The target was the bacterial protein ApaG: MKALFSHALTTGPVTVRVSVSYLPEQSEPQRGRWFWAYHVRIENEGDQPVQLLTRRWIITDARGARHSVEGEGVVGEQPVIQPGASYDYVSGCPLATTSGAMQGSYRMVGADGVTFDVAIPHFALIAPAVET

The starting design was a 90-residue minibinder: MSEFKRMFLPILKKILKRAKERDPNFPISEEVLEEIVGIIFGYDDEKFEELLRSMSEEQLEGLLEIFYNSDLGFGIYIEAIERELRRLRR

Backbone model:
Amino acid sequence: MKALFSHALTTGPVTVRVSVSYLPEQSEPQRGRWFWAYHVRIENEGDQPVQLLTRRWIITDARGARHSVEGEGVVGEQPVIQPGASYDYVSGCPLATTSGAMQGSYRMVGADGVTFDVAIPHFALIAPAVET
Amino acid sequence: MSEFKRMFLPILKKILKRAKERDPNFPISEEVLEEIVGIIFGYDDEKFEELLRSMSEEQLEGLLEIFYNSDLGFGIYIEAIERELRRLRR
């Protein structure tokens, strides 16, 4: 696999990695919209399975607007991640500004039925400058 | 067209199907969801606001449920829906 992850955070046995890309083909600056894709990898280095139950994002833009998004699962799934395994998904974020940021957490449950929160690393959303 | 629209429309439809399984009277149809997604990925904010104004309070709450469960960073659209709900409530 050739995915490069510039952001990572470890909580207990779980590491969350994020790679973010600005997508010019999905953006329309003339309409005030900039779009990023983010690729998340969730690694379980523990000895017990963990299951992702809920996710919370905090999204900010360059004007200081702040939005919280919280719901069940990721991309329609609540994956169980076996010991030594990982789970990958891709999602996206449109902004009305050329920059912003995302951060958040996952609520996980282990084999013992105890829930715990896993931090998602903060990452910037930056559209590159237009060159002439 | 948008690669992300093609990727995310099926995901949103799965979330809608689950919502309808829990509540057969769930107020969002597949056709309305497709229209909304098309407007969002066409970045036509005026049409989006016009569509929200045509929706009932119950429909706006249903749309929020779908977007909250999708993992998409749709904060802009969530805020617009919440703003319309506030307008309807007073």

The site lay largely on the target's strands, with nonpolar side chains such as F35, I59, V69 and L95, and loops carrying R31, R33 and V75. The binder met it with several helices and the loops between them. Every structure here was computed, and every binding outcome was estimated from those models rather than measured.

The first mutant carried the replacement D71G, in the loop between binder helices 4 and 5. It was predicted to bind about as well as the starting design. D71 had formed a salt bridge with target R55 and hydrogen bonds with target Y38, W57 and S91. Glycine kept only a backbone bond to Y38, but binder S70 gained one to target V75, which may have compensated.

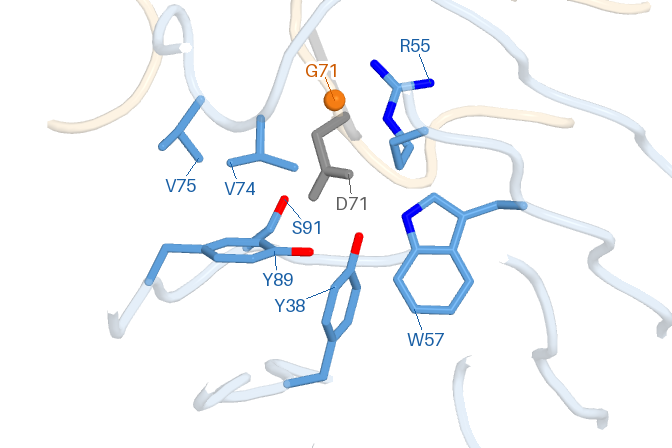
D71G near target Y38, R55 and W57, with the old side chain gray, the new one orange and target residues blue. Here and below, any dashes link polar atoms that lie close in one sampled model; only those that persist from model to model count as bonds in the text.

With G73P, in the same loop, predicted engagement with the target faded sharply. Binder G73 had made a backbone hydrogen bond with target G92, and the mutant had no reliable pose. Proline lacks an amide hydrogen and restricts the backbone, either of which could disturb that pairing.

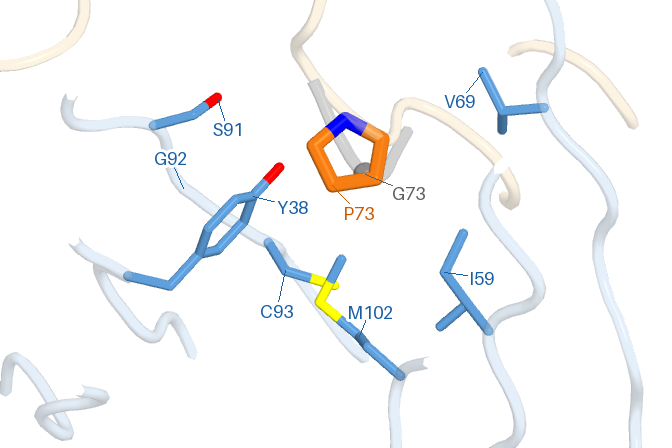
G73P near target Y38, G92 and C93.

Next the binder received F8Y, Y43F and D71P, and the predicted result was a steep decline. F8 had rested on target S91, while Y43 had hydrogen-bonded to the backbone of target Q26. No dependable pose emerged, so the loss could not be assigned to any one replacement.

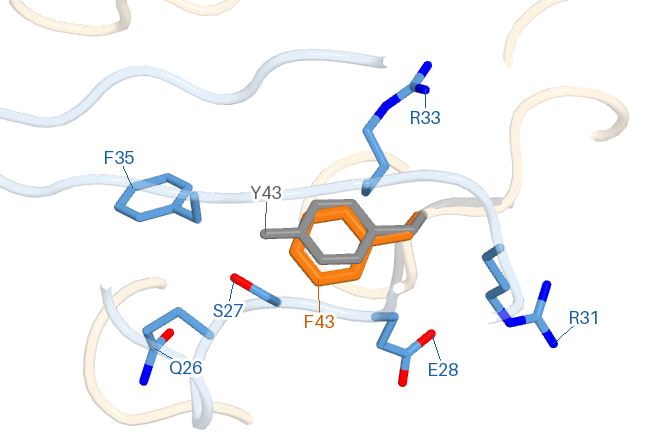
Y43F, overlaid on the earlier design's pose, near target Q26, R31 and R33.

Compared with the best design so far, the F4Y, F41L, D44F mutant was predicted to bind far worse. Binder F4 had filled a mostly nonpolar patch around target L23, F35, A37 and V90, F41 had touched F35, and D44 had grazed target R31. Burying a hydroxyl at position 4 might have been costly, but the uncertain pose left this unresolved.

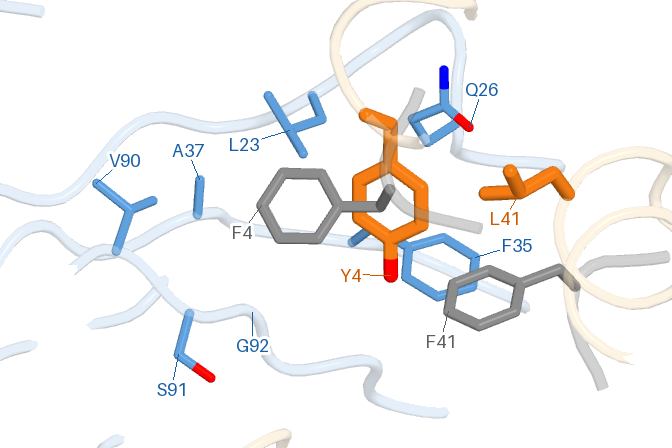
F4Y and F41L near target L23, F35 and V90.

Modelled engagement fell steeply with F67M, D71L and I76P, and the binder could not be placed with confidence. F67 had only brushed target V69, and leucine could not reproduce the polar bonds of D71. I76 had lain against target R33, L95 and A96, and proline there may have distorted helix 5.

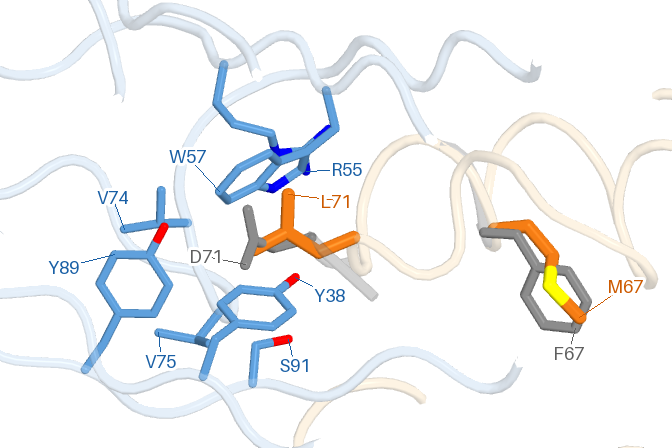
D71L and F67M, overlaid on the earlier design's pose, near target Y38, R55 and W57.

The replacements I11Y and D71K brought a large predicted decline, with no trustworthy pose. The first enlarged a side chain that had sat against target V75, and the second put a positive charge where aspartate had paired with target R55. Crowding and repulsion were both plausible causes.

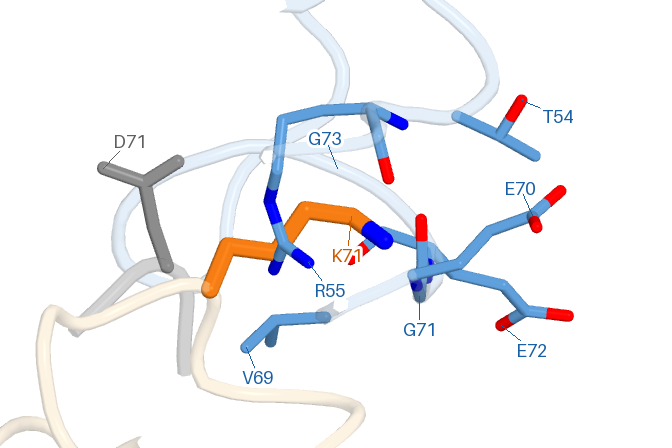
D71K, overlaid on the earlier design's pose, near target R55, E70 and E72.

Beside the best design so far, the I76L, E79Q mutant was expected to bind equally well. In helix 5, leucine kept target R33 and L95 but lost A96, while glutamine stayed against target H67 without the glutamate's hydrogen bond. Both positions seemed to tolerate similar side chains, and neither replacement was kept.

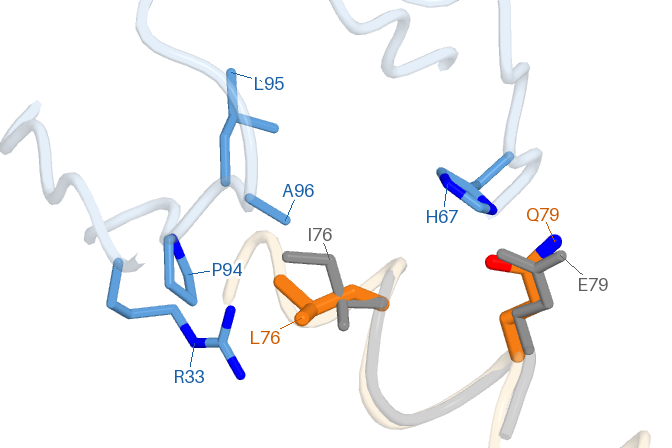
I76L and E79Q near target R33, H67 and L95.

For N69L, D71S and F74M, computed engagement weakened greatly. Binder N69 had hydrogen-bonded to the backbone of target E72, which a leucine side chain cannot do, and F74 had leaned on target P94. With D71 also altered and no credible pose, the cause remained open.

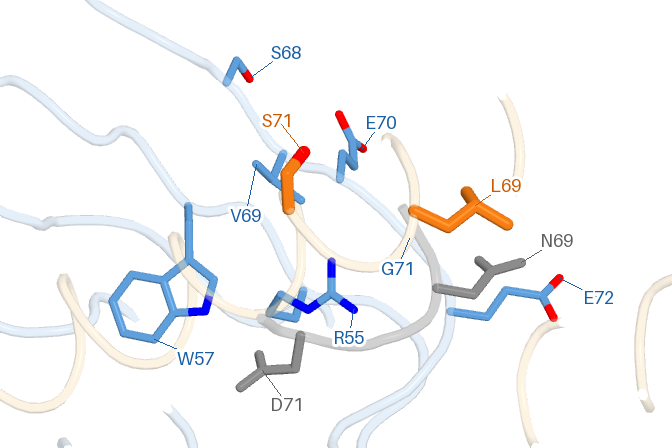
D71S and N69L, overlaid on the earlier design's pose, near target R55, W57 and E72.

The binder was then given F4W and Y68N. Predicted binding improved, and this became the best design so far. Tryptophan touched the same residues as phenylalanine, including target L23, F35 and V90, perhaps filling the patch more fully. N68 gave up packing on target V69, kept the backbone bond to target R55 and added one to target G71. Either replacement could have supplied the gain.

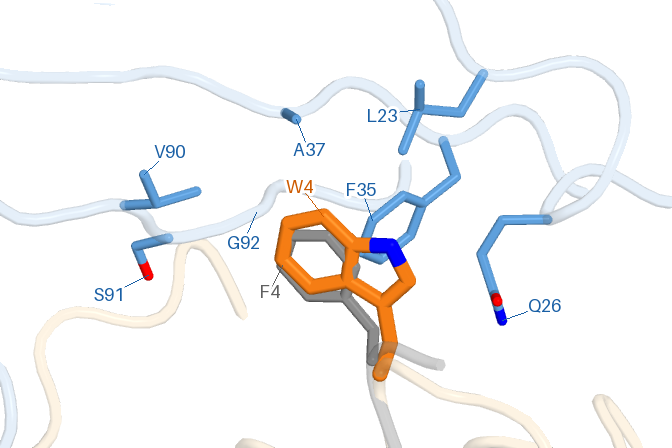
F4W near target L23, F35, A37 and V90.

Against that design, a mutant with S2T, F8Y and Y43F was predicted to bind much less well. Position 2 lost its light contact with target Q26, and Y8 only skimmed target G92 instead of resting on S91. F43 still lay against target Q26, E28 and R33 but lacked the hydrogen bond to the Q26 backbone. The missing hydroxyl was one suspect among these changes.

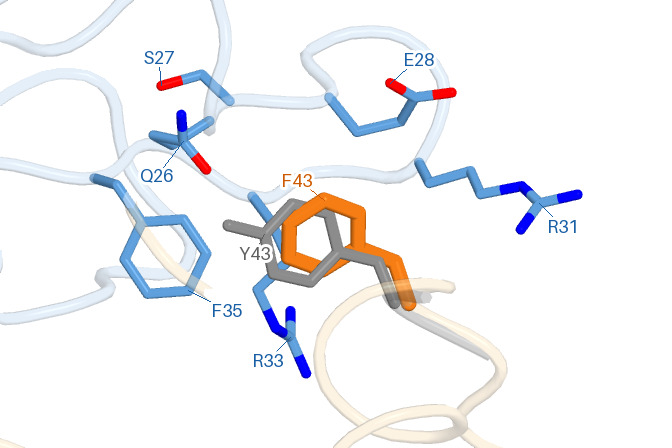
Y43F near target Q26, E28 and R33.

With G75V, in helix 5, engagement was predicted to intensify, and the replacement was kept. Glycine had scarcely reached target I59, H67 and V69, whereas valine packed against I59 and H67. A small nonpolar side chain probably filled space that glycine had left empty.

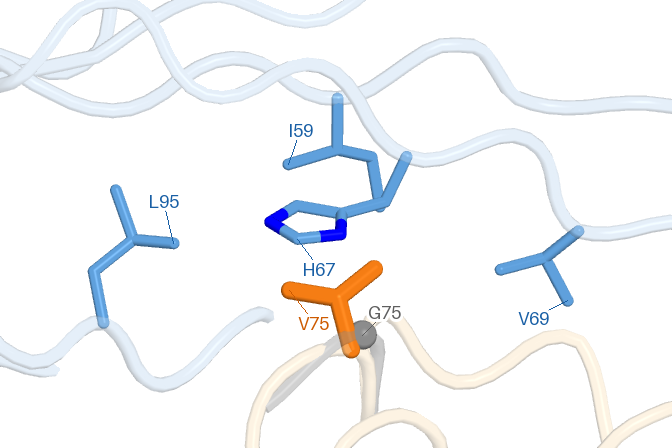
G75V near target I59, H67 and V69.

The next change was L72F, and the predicted outcome was an improvement, so it too was carried forward. Leucine had touched target G92, while phenylalanine lay on target S91. Neighboring binder D71 gained packing and a backbone bond with target W57, suggesting that the ring helped seat the loop, although Y43 lost a hydrogen bond to target Q26.

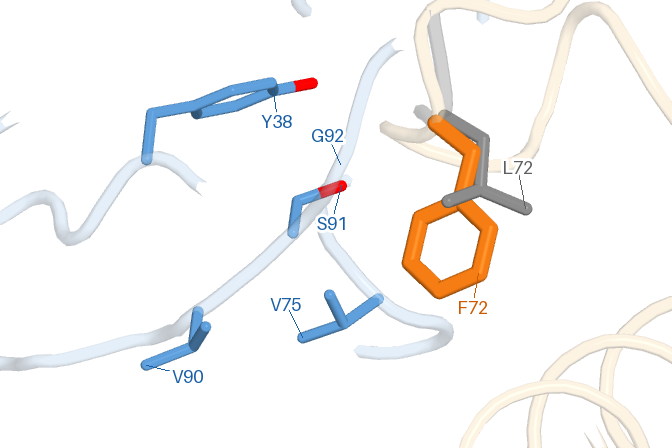
L72F near target S91 and G92.

Relative to the best design so far, Y43G was predicted to bind far worse. The tyrosine, in the loop after helix 2, had bonded to the target Q26 backbone and covered target E28, R31 and R33. Glycine offered only a backbone bond to R31, and binder Y77 lost its bond to R33. This lone replacement suggested that the tyrosine side chain was an anchor.

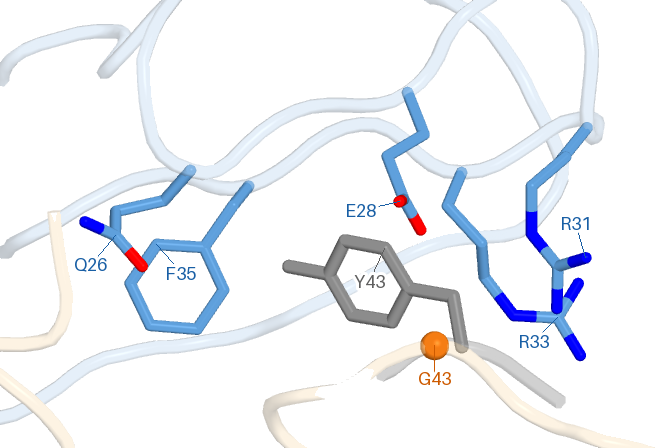
Y43G near target Q26, E28, R31 and R33.

When G73P was tried in this newer background, predicted engagement faded. Proline packed against target Y38, I59 and C93, but the backbone bond to target G92 vanished, and binder D71 lost contacts with target W57 and S91. The added packing apparently could not repay the lost hydrogen bonds.

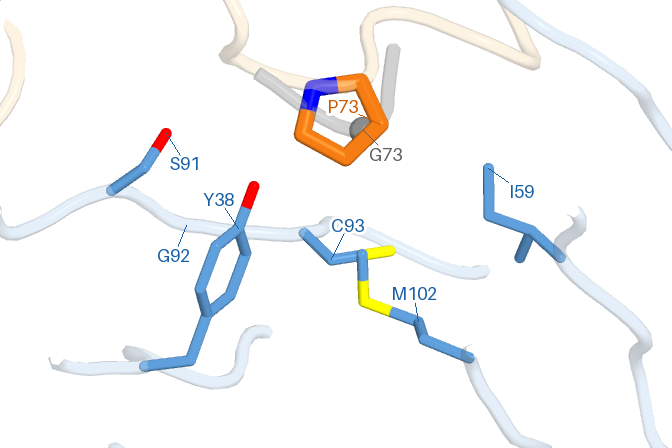
G73P near target Y38, I59, G92 and C93.

The pair D45S and N68Y produced a predicted decline. Serine, in helix 3, barely reached target R33, with which aspartate had formed a salt bridge. The restored Y68 regained packing on target V69. The lost charge pair was a reasonable explanation, though the tyrosine may have contributed.

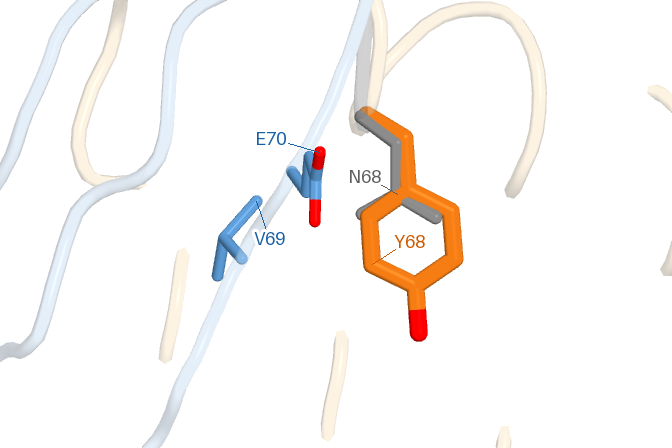
N68Y near target V69 and E70.

Compared with the best design so far, the M7R, I11V, D71G mutant was predicted to bind better, and all three replacements were kept. Position 7 still only grazed target V90, and V11 still touched target V75. Binder G71 shed the aspartate's side-chain contacts but retained backbone bonds to target Y38 and W57, while binder G73 gained one to Y38 and Y43 regained a bond to target Q26. Glycine may have let the loop settle, but D71G alone had been neutral earlier, so the credit was uncertain.

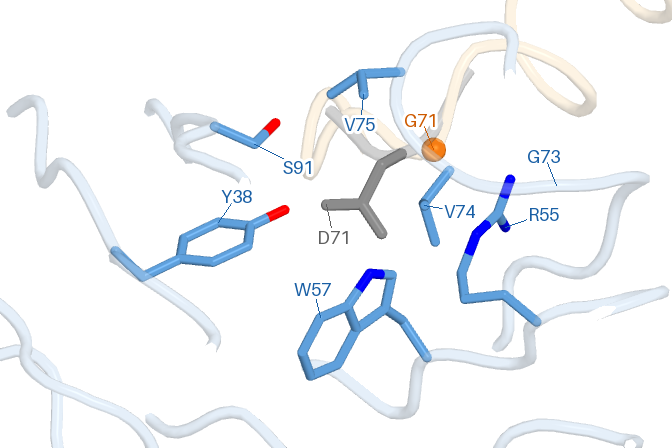
D71G near target Y38, R55 and W57.

With I39L, G73P and F74M, expected engagement dropped heavily. Position 39 made no lasting target contact either way, and methionine kept the contact with target P94. Proline added nonpolar packing, but the backbone bonds from binder positions 71 and 73 to target Y38, W57 and G92 disappeared. This matched the earlier proline results, without excluding the other replacements.

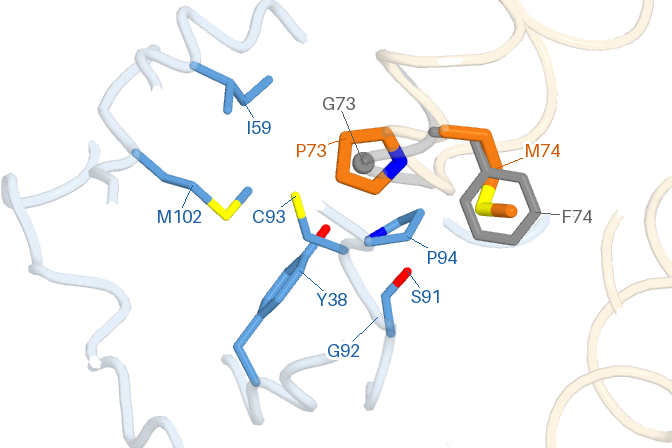
G73P and F74M near target Y38, G92 and P94.

The best design overall carried F4W, M7R, I11V, Y68N, D71G, L72F and G75V. It had a confidently modelled interface and was predicted to bind far better than the start.

Its sequence was: MSEWKRRFLPVLKKILKRAKERDPNFPISEEVLEEIVGIIFGYDDEKFEELLRSMSEEQLEGLLEIFNNSGFGFVIYIEAIERELRRLRR

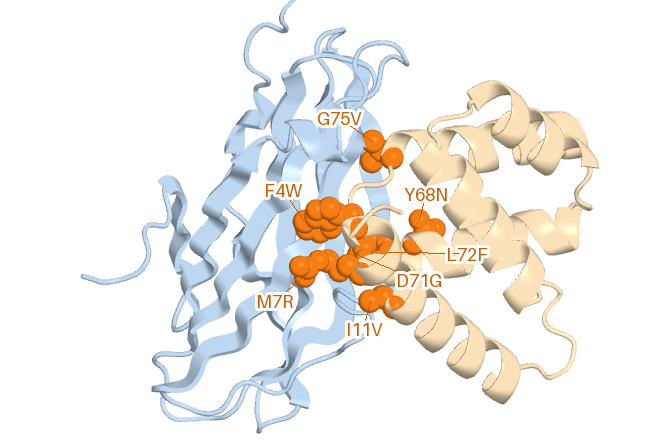
The final complex, with the target pale blue, the binder pale orange and side chains that differ from the start as orange spheres.

The predictions favored a large aromatic side chain at binder position 4, against target L23, F35 and V90, and tyrosine at 43, offering both a ring and a hydroxyl near target Q26 and R33. They favored valine at 75 against target I59 and H67, an aliphatic side chain at 76 near target L95 and, less certainly, aspartate at 45 opposite target R33. The loop from binder 71 to 73 did best with phenylalanine between two glycines, leaving its backbone free to bond with target Y38, W57 and G92, and the salt bridge to target R55 appeared dispensable. The clearest things to avoid were proline at 73 and stripping the side chain from 43. Replacements at 71 other than glycine also fared poorly, though they were only tried in combination.